The surface covered by the nanobody was a largely helical patch on an acyl carrier protein from an unclassified Candidatus Epulonipiscium. Leucine, isoleucine and tyrosine side chains made up much of the patch, with polar and charged residues among and around them.

Target sequence: MTFDKVKEIISNNLNIPISKIKLKSRLLHDFNADSLDLYQIVMNIEMDFDFEIDEKDIYKIKRVQDIVFIIDDKLSTDIDKKTENF

Starting nanobody: QVQLVETGGGLVQPGGSLRLSCAASGFRFIFSDMGWARQVPGKGLEWVSYINFWGEASYQDSVKGRFTISRDNAKSTVYLQMNSLKPEDTAVYYCATRYVDVATLSAEFSWGQGTQVTVSS

Folding the sequences together gives this model.
Amino acid sequence: MTFDKVKEIISNNLNIPISKIKLKSRLLHDFNADSLDLYQIVMNIEMDFDFEIDEKDIYKIKRVQDIVFIIDDKLSTDIDKKTENF
Amino acid sequence: QVQLVETGGGLVQPGGSLRLSCAASGFRFIFSDMGWARQVPGKGLEWVSYINFWGEASYQDSVKGRFTISRDNAKSTVYLQMNSLKPEDTAVYYCATRYVDVATLSAEFSWGQGTQVTVSS
């Protein structure tokens, strides 16, 4: 689910076929993403998932899986908060 | 209201060292590529060093092994450590950025006001 959505965002922003996007793919070295590309990818992720990615996490992004991990960690934290408050 | 403010220039003897700093504001520094260019008296502007968003650095051949670019994303600052300085390094050094303009979603360029480096015996 998360990976499928992230693949779609990356494919659209970088004009890369979804079939070429793997969890271990490197944004710079495999896709030649520059800083504008990463900004647009991050912006689209923040809009689609309705949260803000911490800057400390942004500049650690090197592979597609790093993005997926950031999203899944946030989703897990939100579920835990709802359970605690309930 | 992008601003790049260079500091650390000055007069130094050949073989000496200087460290230039460039404080950046008005854009999201973590999405920027940063660099240094210099204007040698009577000549055009030439690039010196560049560090991309990912932290990967590049250098003009004439400064490799003597100059080191680095960035501190927490302080929105880029540095140029200049060692083994030569009279040929005498120039005005400009900080430069390729940043994202969030209003237009495009890459834009900006330059600082420059700092003078003079290498003279």

All structures and changes in binding described here came from calculation, and none was measured. Residues are numbered sequentially along each chain, without an antibody numbering scheme. Each variant was built on, and compared with, the best design so far, called the template.

The first variant, I30K, changed a CDR1 isoleucine that lay against the target's Glu55, Ile58 and Tyr59. Predicted affinity held roughly steady, and the template stayed. Lys30 formed a salt bridge with Glu55 and a backbone hydrogen bond to Tyr59, but the pose shifted. The binder's Arg28 lost its own bridge to Glu55, and its Phe31 lost contact with the target's Ser35 and Leu38 while finding other partners. Gains and losses apparently cancelled.

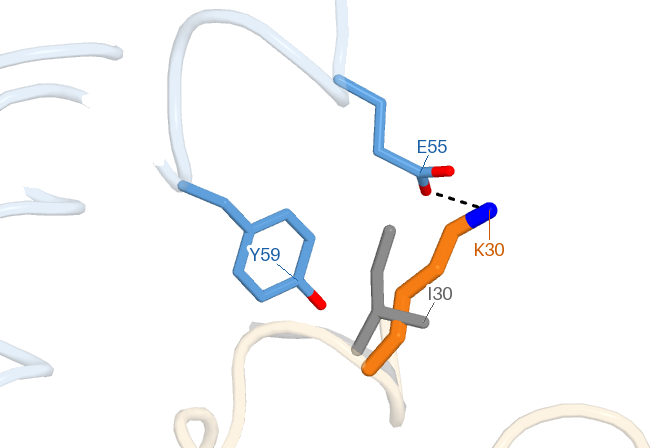
I30K near target Glu55 and Tyr59, with the old binder laid onto the new pose, the old side chain gray, the new one orange and target residues blue. Each close-up shows one of several predicted models, with close polar atoms joined by dashes; the description keeps to bonds found in a majority of the models.

D33N removed the charge from a CDR1 aspartate that only grazed the target's Ser35. The calculation disfavored it. No reliable pose emerged, and so faint an original contact did not explain the loss.

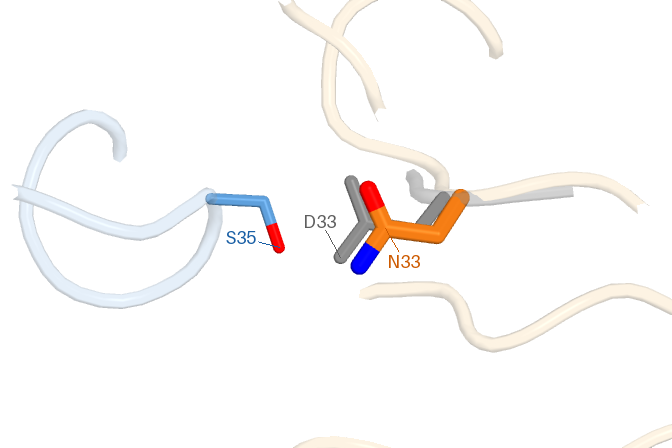
D33N beside target Ser35.

I30R put arginine in place of the isoleucine resting on the target's Glu55, Ile58 and Tyr59. This variant came out behind in the prediction and could not be placed with confidence. Since lysine had been tolerated, positive charge alone was an unlikely cause; the broader guanidinium group may have fitted poorly.

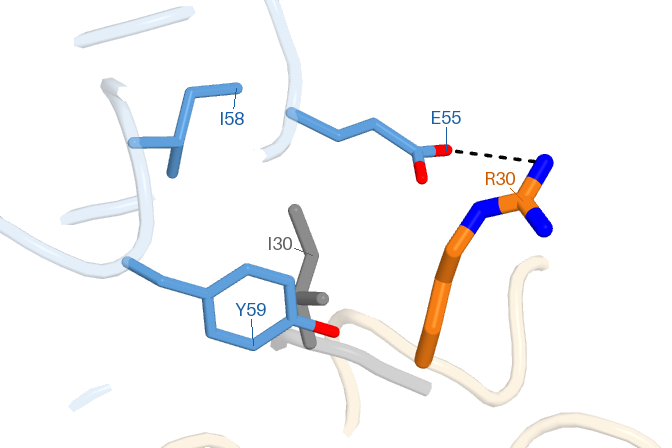
I30R with target Glu55, Ile58 and Tyr59.

D33R reversed the charge of the aspartate at the edge of the target's Ser35. Predicted affinity fell, and the pose was too uncertain to show why.

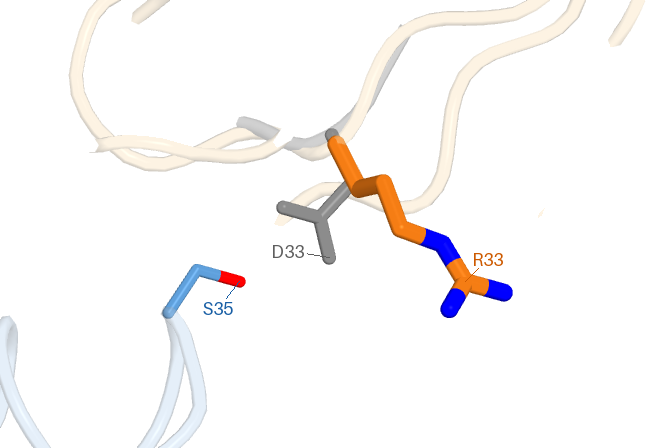
D33R next to target Ser35.

In CDR3, V102M lengthened a valine that leaned on the target's Tyr39. It underperformed in silico, with no dependable binding geometry. A compact, branched side chain may have suited the ring better than flexible methionine.

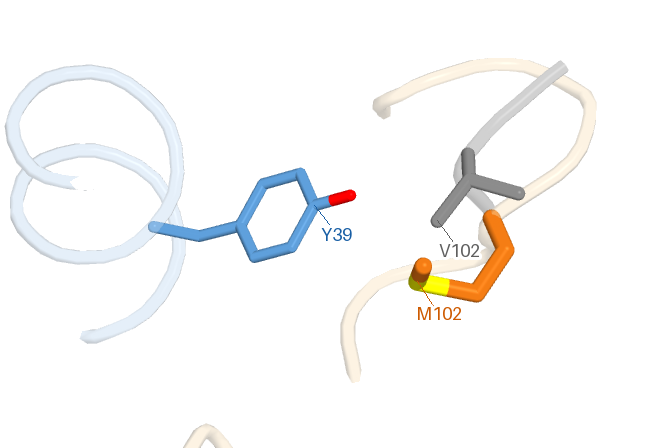
V102M at target Tyr39.

D33L gave the position skimming the target's Ser35 a nonpolar side chain of similar size. It too was disfavored by the calculation and left the pose unresolved. With amide, basic and hydrophobic replacements all behind, Asp33 may have been supporting the shape of the binder's own loops.

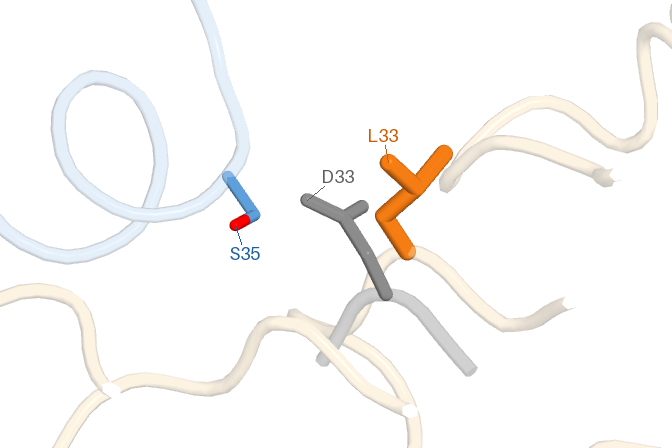
L33 of the D33L variant near target Ser35.

A107L enlarged a CDR3 alanine that scarcely reached the target's Leu36. Predicted affinity rose, and the variant became the template. Leu107 packed against Leu36, and the added hydrophobic burial probably outweighed the loss of a hydrogen bond between the binder's Arg98 and the target's Ser35.

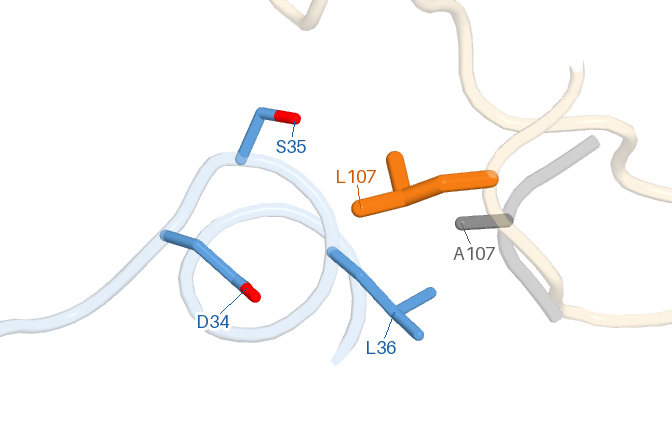
A107L with target Asp34, Ser35 and Leu36.

The next variant was I30S+F31Y+L105I. In the template, Ile30 touched the target's Glu55 and Ile58, and Leu105 in CDR3 touched its Tyr39. Phe31 sat among the target's Leu38, Tyr39 and Ile58, with a backbone hydrogen bond to Ser35. The combination came out behind in the prediction. Ser30 kept both neighbors and hydrogen-bonded to the Glu55 backbone, Tyr31 preserved the phenylalanine's contacts, and Ile105 packed on the target's Gln40 instead of Tyr39. Leaving that ring or shrinking position 30 might have been costly, but the effects could not be separated.

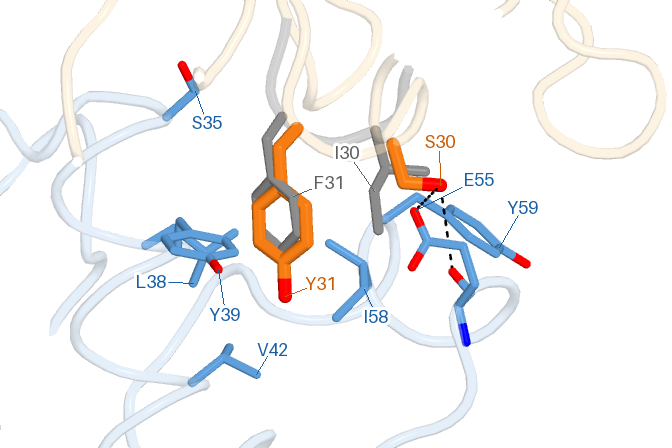
I30S and F31Y among target Ser35, Leu38, Tyr39, Glu55 and Ile58.

W54A cut back a CDR2 tryptophan that lay against the target's Leu28 and Lys62. The variant outperformed the template in silico and replaced it. Ala54 hardly met Leu28, but the binder's neighboring Phe53 now packed there. The indole may have been crowding a spot that the phenyl ring could use, so a large side chain with several contacts was not necessarily an asset.

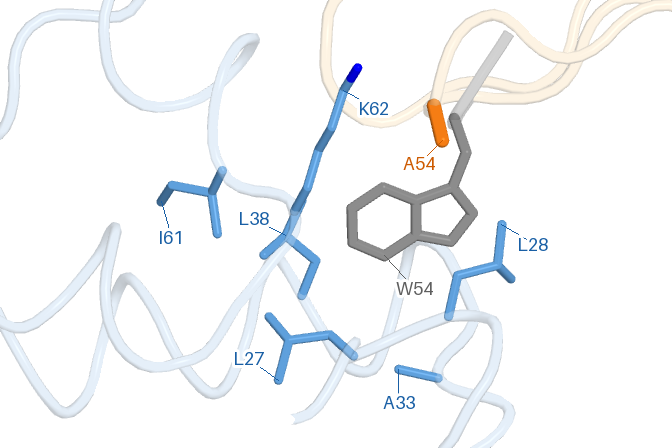
W54A near target Leu28 and Lys62.

F31Y was then tried alone, adding a hydroxyl to the ring that contacted the target's Leu38, Tyr39, Val42 and Ile58. The calculation showed no real preference, and the template was retained. Tyr31 kept the backbone hydrogen bond to the target's Ser35 and all the packing except that with Val42. The ring these residues share seemed to matter more than the hydroxyl.

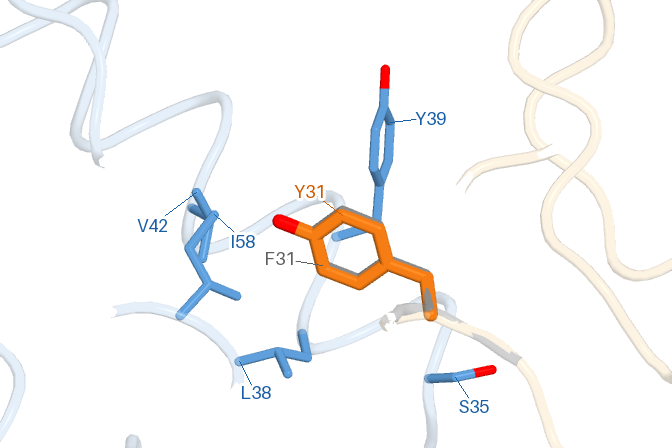
F31Y with target Ser35, Leu38, Tyr39, Val42 and Ile58.

S106F placed a bulky ring at a CDR3 serine that just brushed the target's Leu36. Predicted affinity fell sharply. Phe106 made no lasting contact with the target, so it offered no packing in return for any disturbance of the loop. Nearness to Leu36 did not guarantee that a larger hydrophobic residue would reach it.

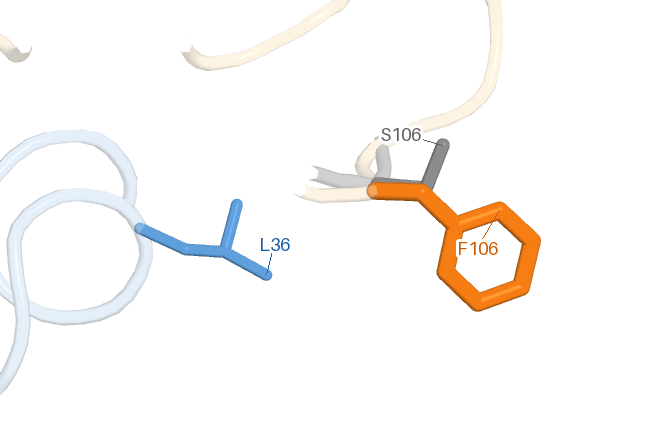
S106F beside target Leu36.

E56S shortened the CDR2 glutamate that hydrogen-bonded to the target's His29. The variant came out far behind in the prediction. Ser56 had no stable partner on the target, which suggested that glutamate's reach, and perhaps its charge, were needed to hold the histidine.

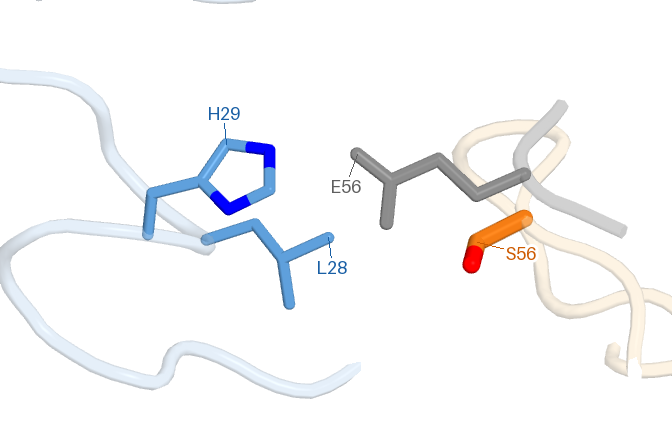
E56S near target Leu28 and His29.

I30V+F31Y+F109P paired two CDR1 changes with one in CDR3. Ile30 had touched the target's Glu55 and Ile58, Phe31 had occupied its site among Leu38, Tyr39, Val42 and Ile58, and Phe109 had made no persistent target contact. The calculation favored this variant, and all three changes entered the template. Val30 kept the isoleucine's contacts and added both packing and a backbone hydrogen bond with the target's Tyr59. Tyr31 behaved as before, and Pro109 stayed out of the interface. Because F31Y alone had been neutral, the gain may have come from a closer fit at position 30, a stiffer CDR3, or the changes acting together.

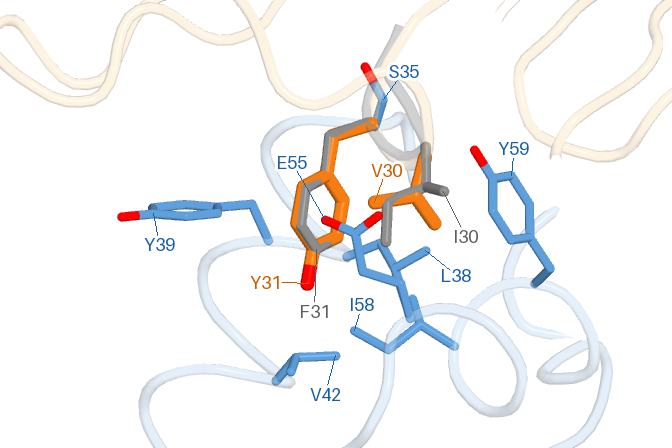
I30V and F31Y among target Leu38, Tyr39, Glu55, Ile58 and Tyr59.

L105G removed the CDR3 side chain that rested on the target's Tyr39. It underperformed badly in silico. Gly105 managed only a glancing contact with the target's Leu36. The likely costs were a less covered tyrosine ring and a floppier loop.

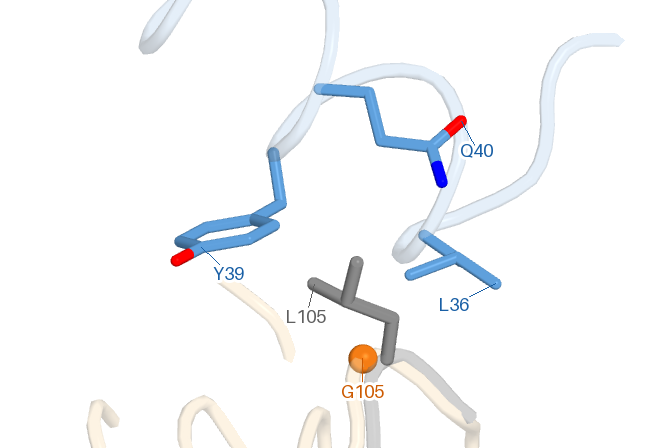
L105G with target Leu36, Tyr39 and Gln40.

Y31H put a smaller, more polar ring where the binder's tyrosine met the target's Leu38, Tyr39 and Ile58. Predicted affinity dropped steeply, and no trustworthy pose was found. Phenylalanine and tyrosine had both served here, so the site probably needed their larger, more hydrophobic ring.

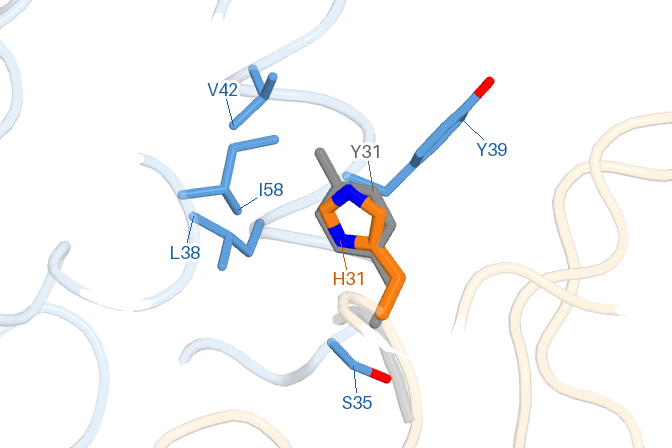
Y31H amid target Ser35, Leu38, Tyr39 and Ile58.

S106T added a methyl group to the serine bordering the target's Leu36. Predicted affinity was essentially unchanged, and the change was not adopted. Thr106 remained on the fringe of Leu36, while the binder's Val100 gained contact with the target's Ser35. The position appeared to accept small polar residues, though not phenylalanine.

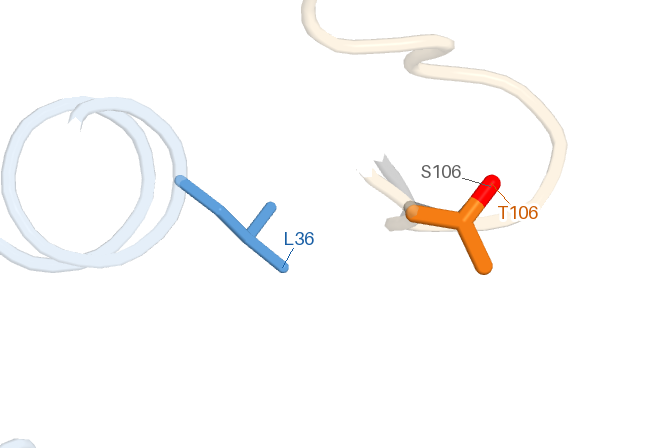
S106T next to target Leu36.

The best design overall carried I30V+F31Y+W54A+A107L+F109P. It came out far ahead of the starting nanobody in the prediction, although its modelled interface was only moderately certain.

Final nanobody: QVQLVETGGGLVQPGGSLRLSCAASGFRFVYSDMGWARQVPGKGLEWVSYINFAGEASYQDSVKGRFTISRDNAKSTVYLQMNSLKPEDTAVYYCATRYVDVATLSLEPSWGQGTQVTVSS

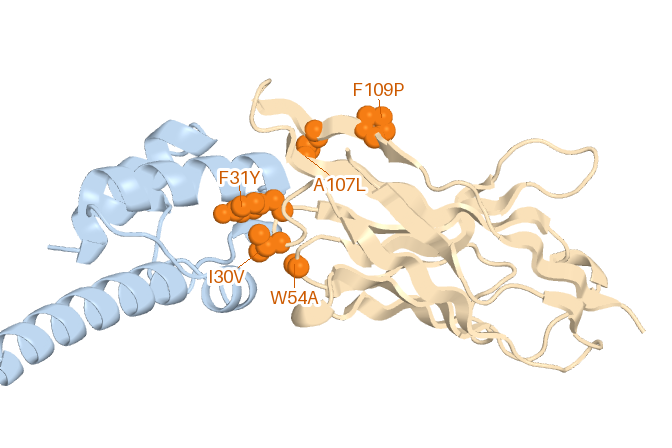
The whole final complex, with the target pale blue, the binder pale orange and the side chains that differ from the start shown as orange spheres.

On this target, the predictions favored well-fitted hydrophobic side chains flanked by a few polar contacts. CDR1 needed phenylalanine or tyrosine at position 31, against the target's Leu38, Tyr39 and Ile58, and did well with valine or isoleucine at 30. In CDR3, Val100, Val102 and Leu105 covered the target's Tyr39, while Leu107 packed on its Leu36. In CDR2, a small residue at 54 was preferred, with Phe53 reaching the target's Leu28. At the edges, the binder's Glu56 held the target's His29, and its Arg28 paired with Glu55.

The calculations argued against replacing the binder's Asp33, shortening Glu56 or stripping the side chain from Leu105. They also disfavored arginine at 30, histidine at 31, methionine at 102 and phenylalanine at 106. Extra bulk was predicted to help only at 107, where it found a hydrophobic partner on the target.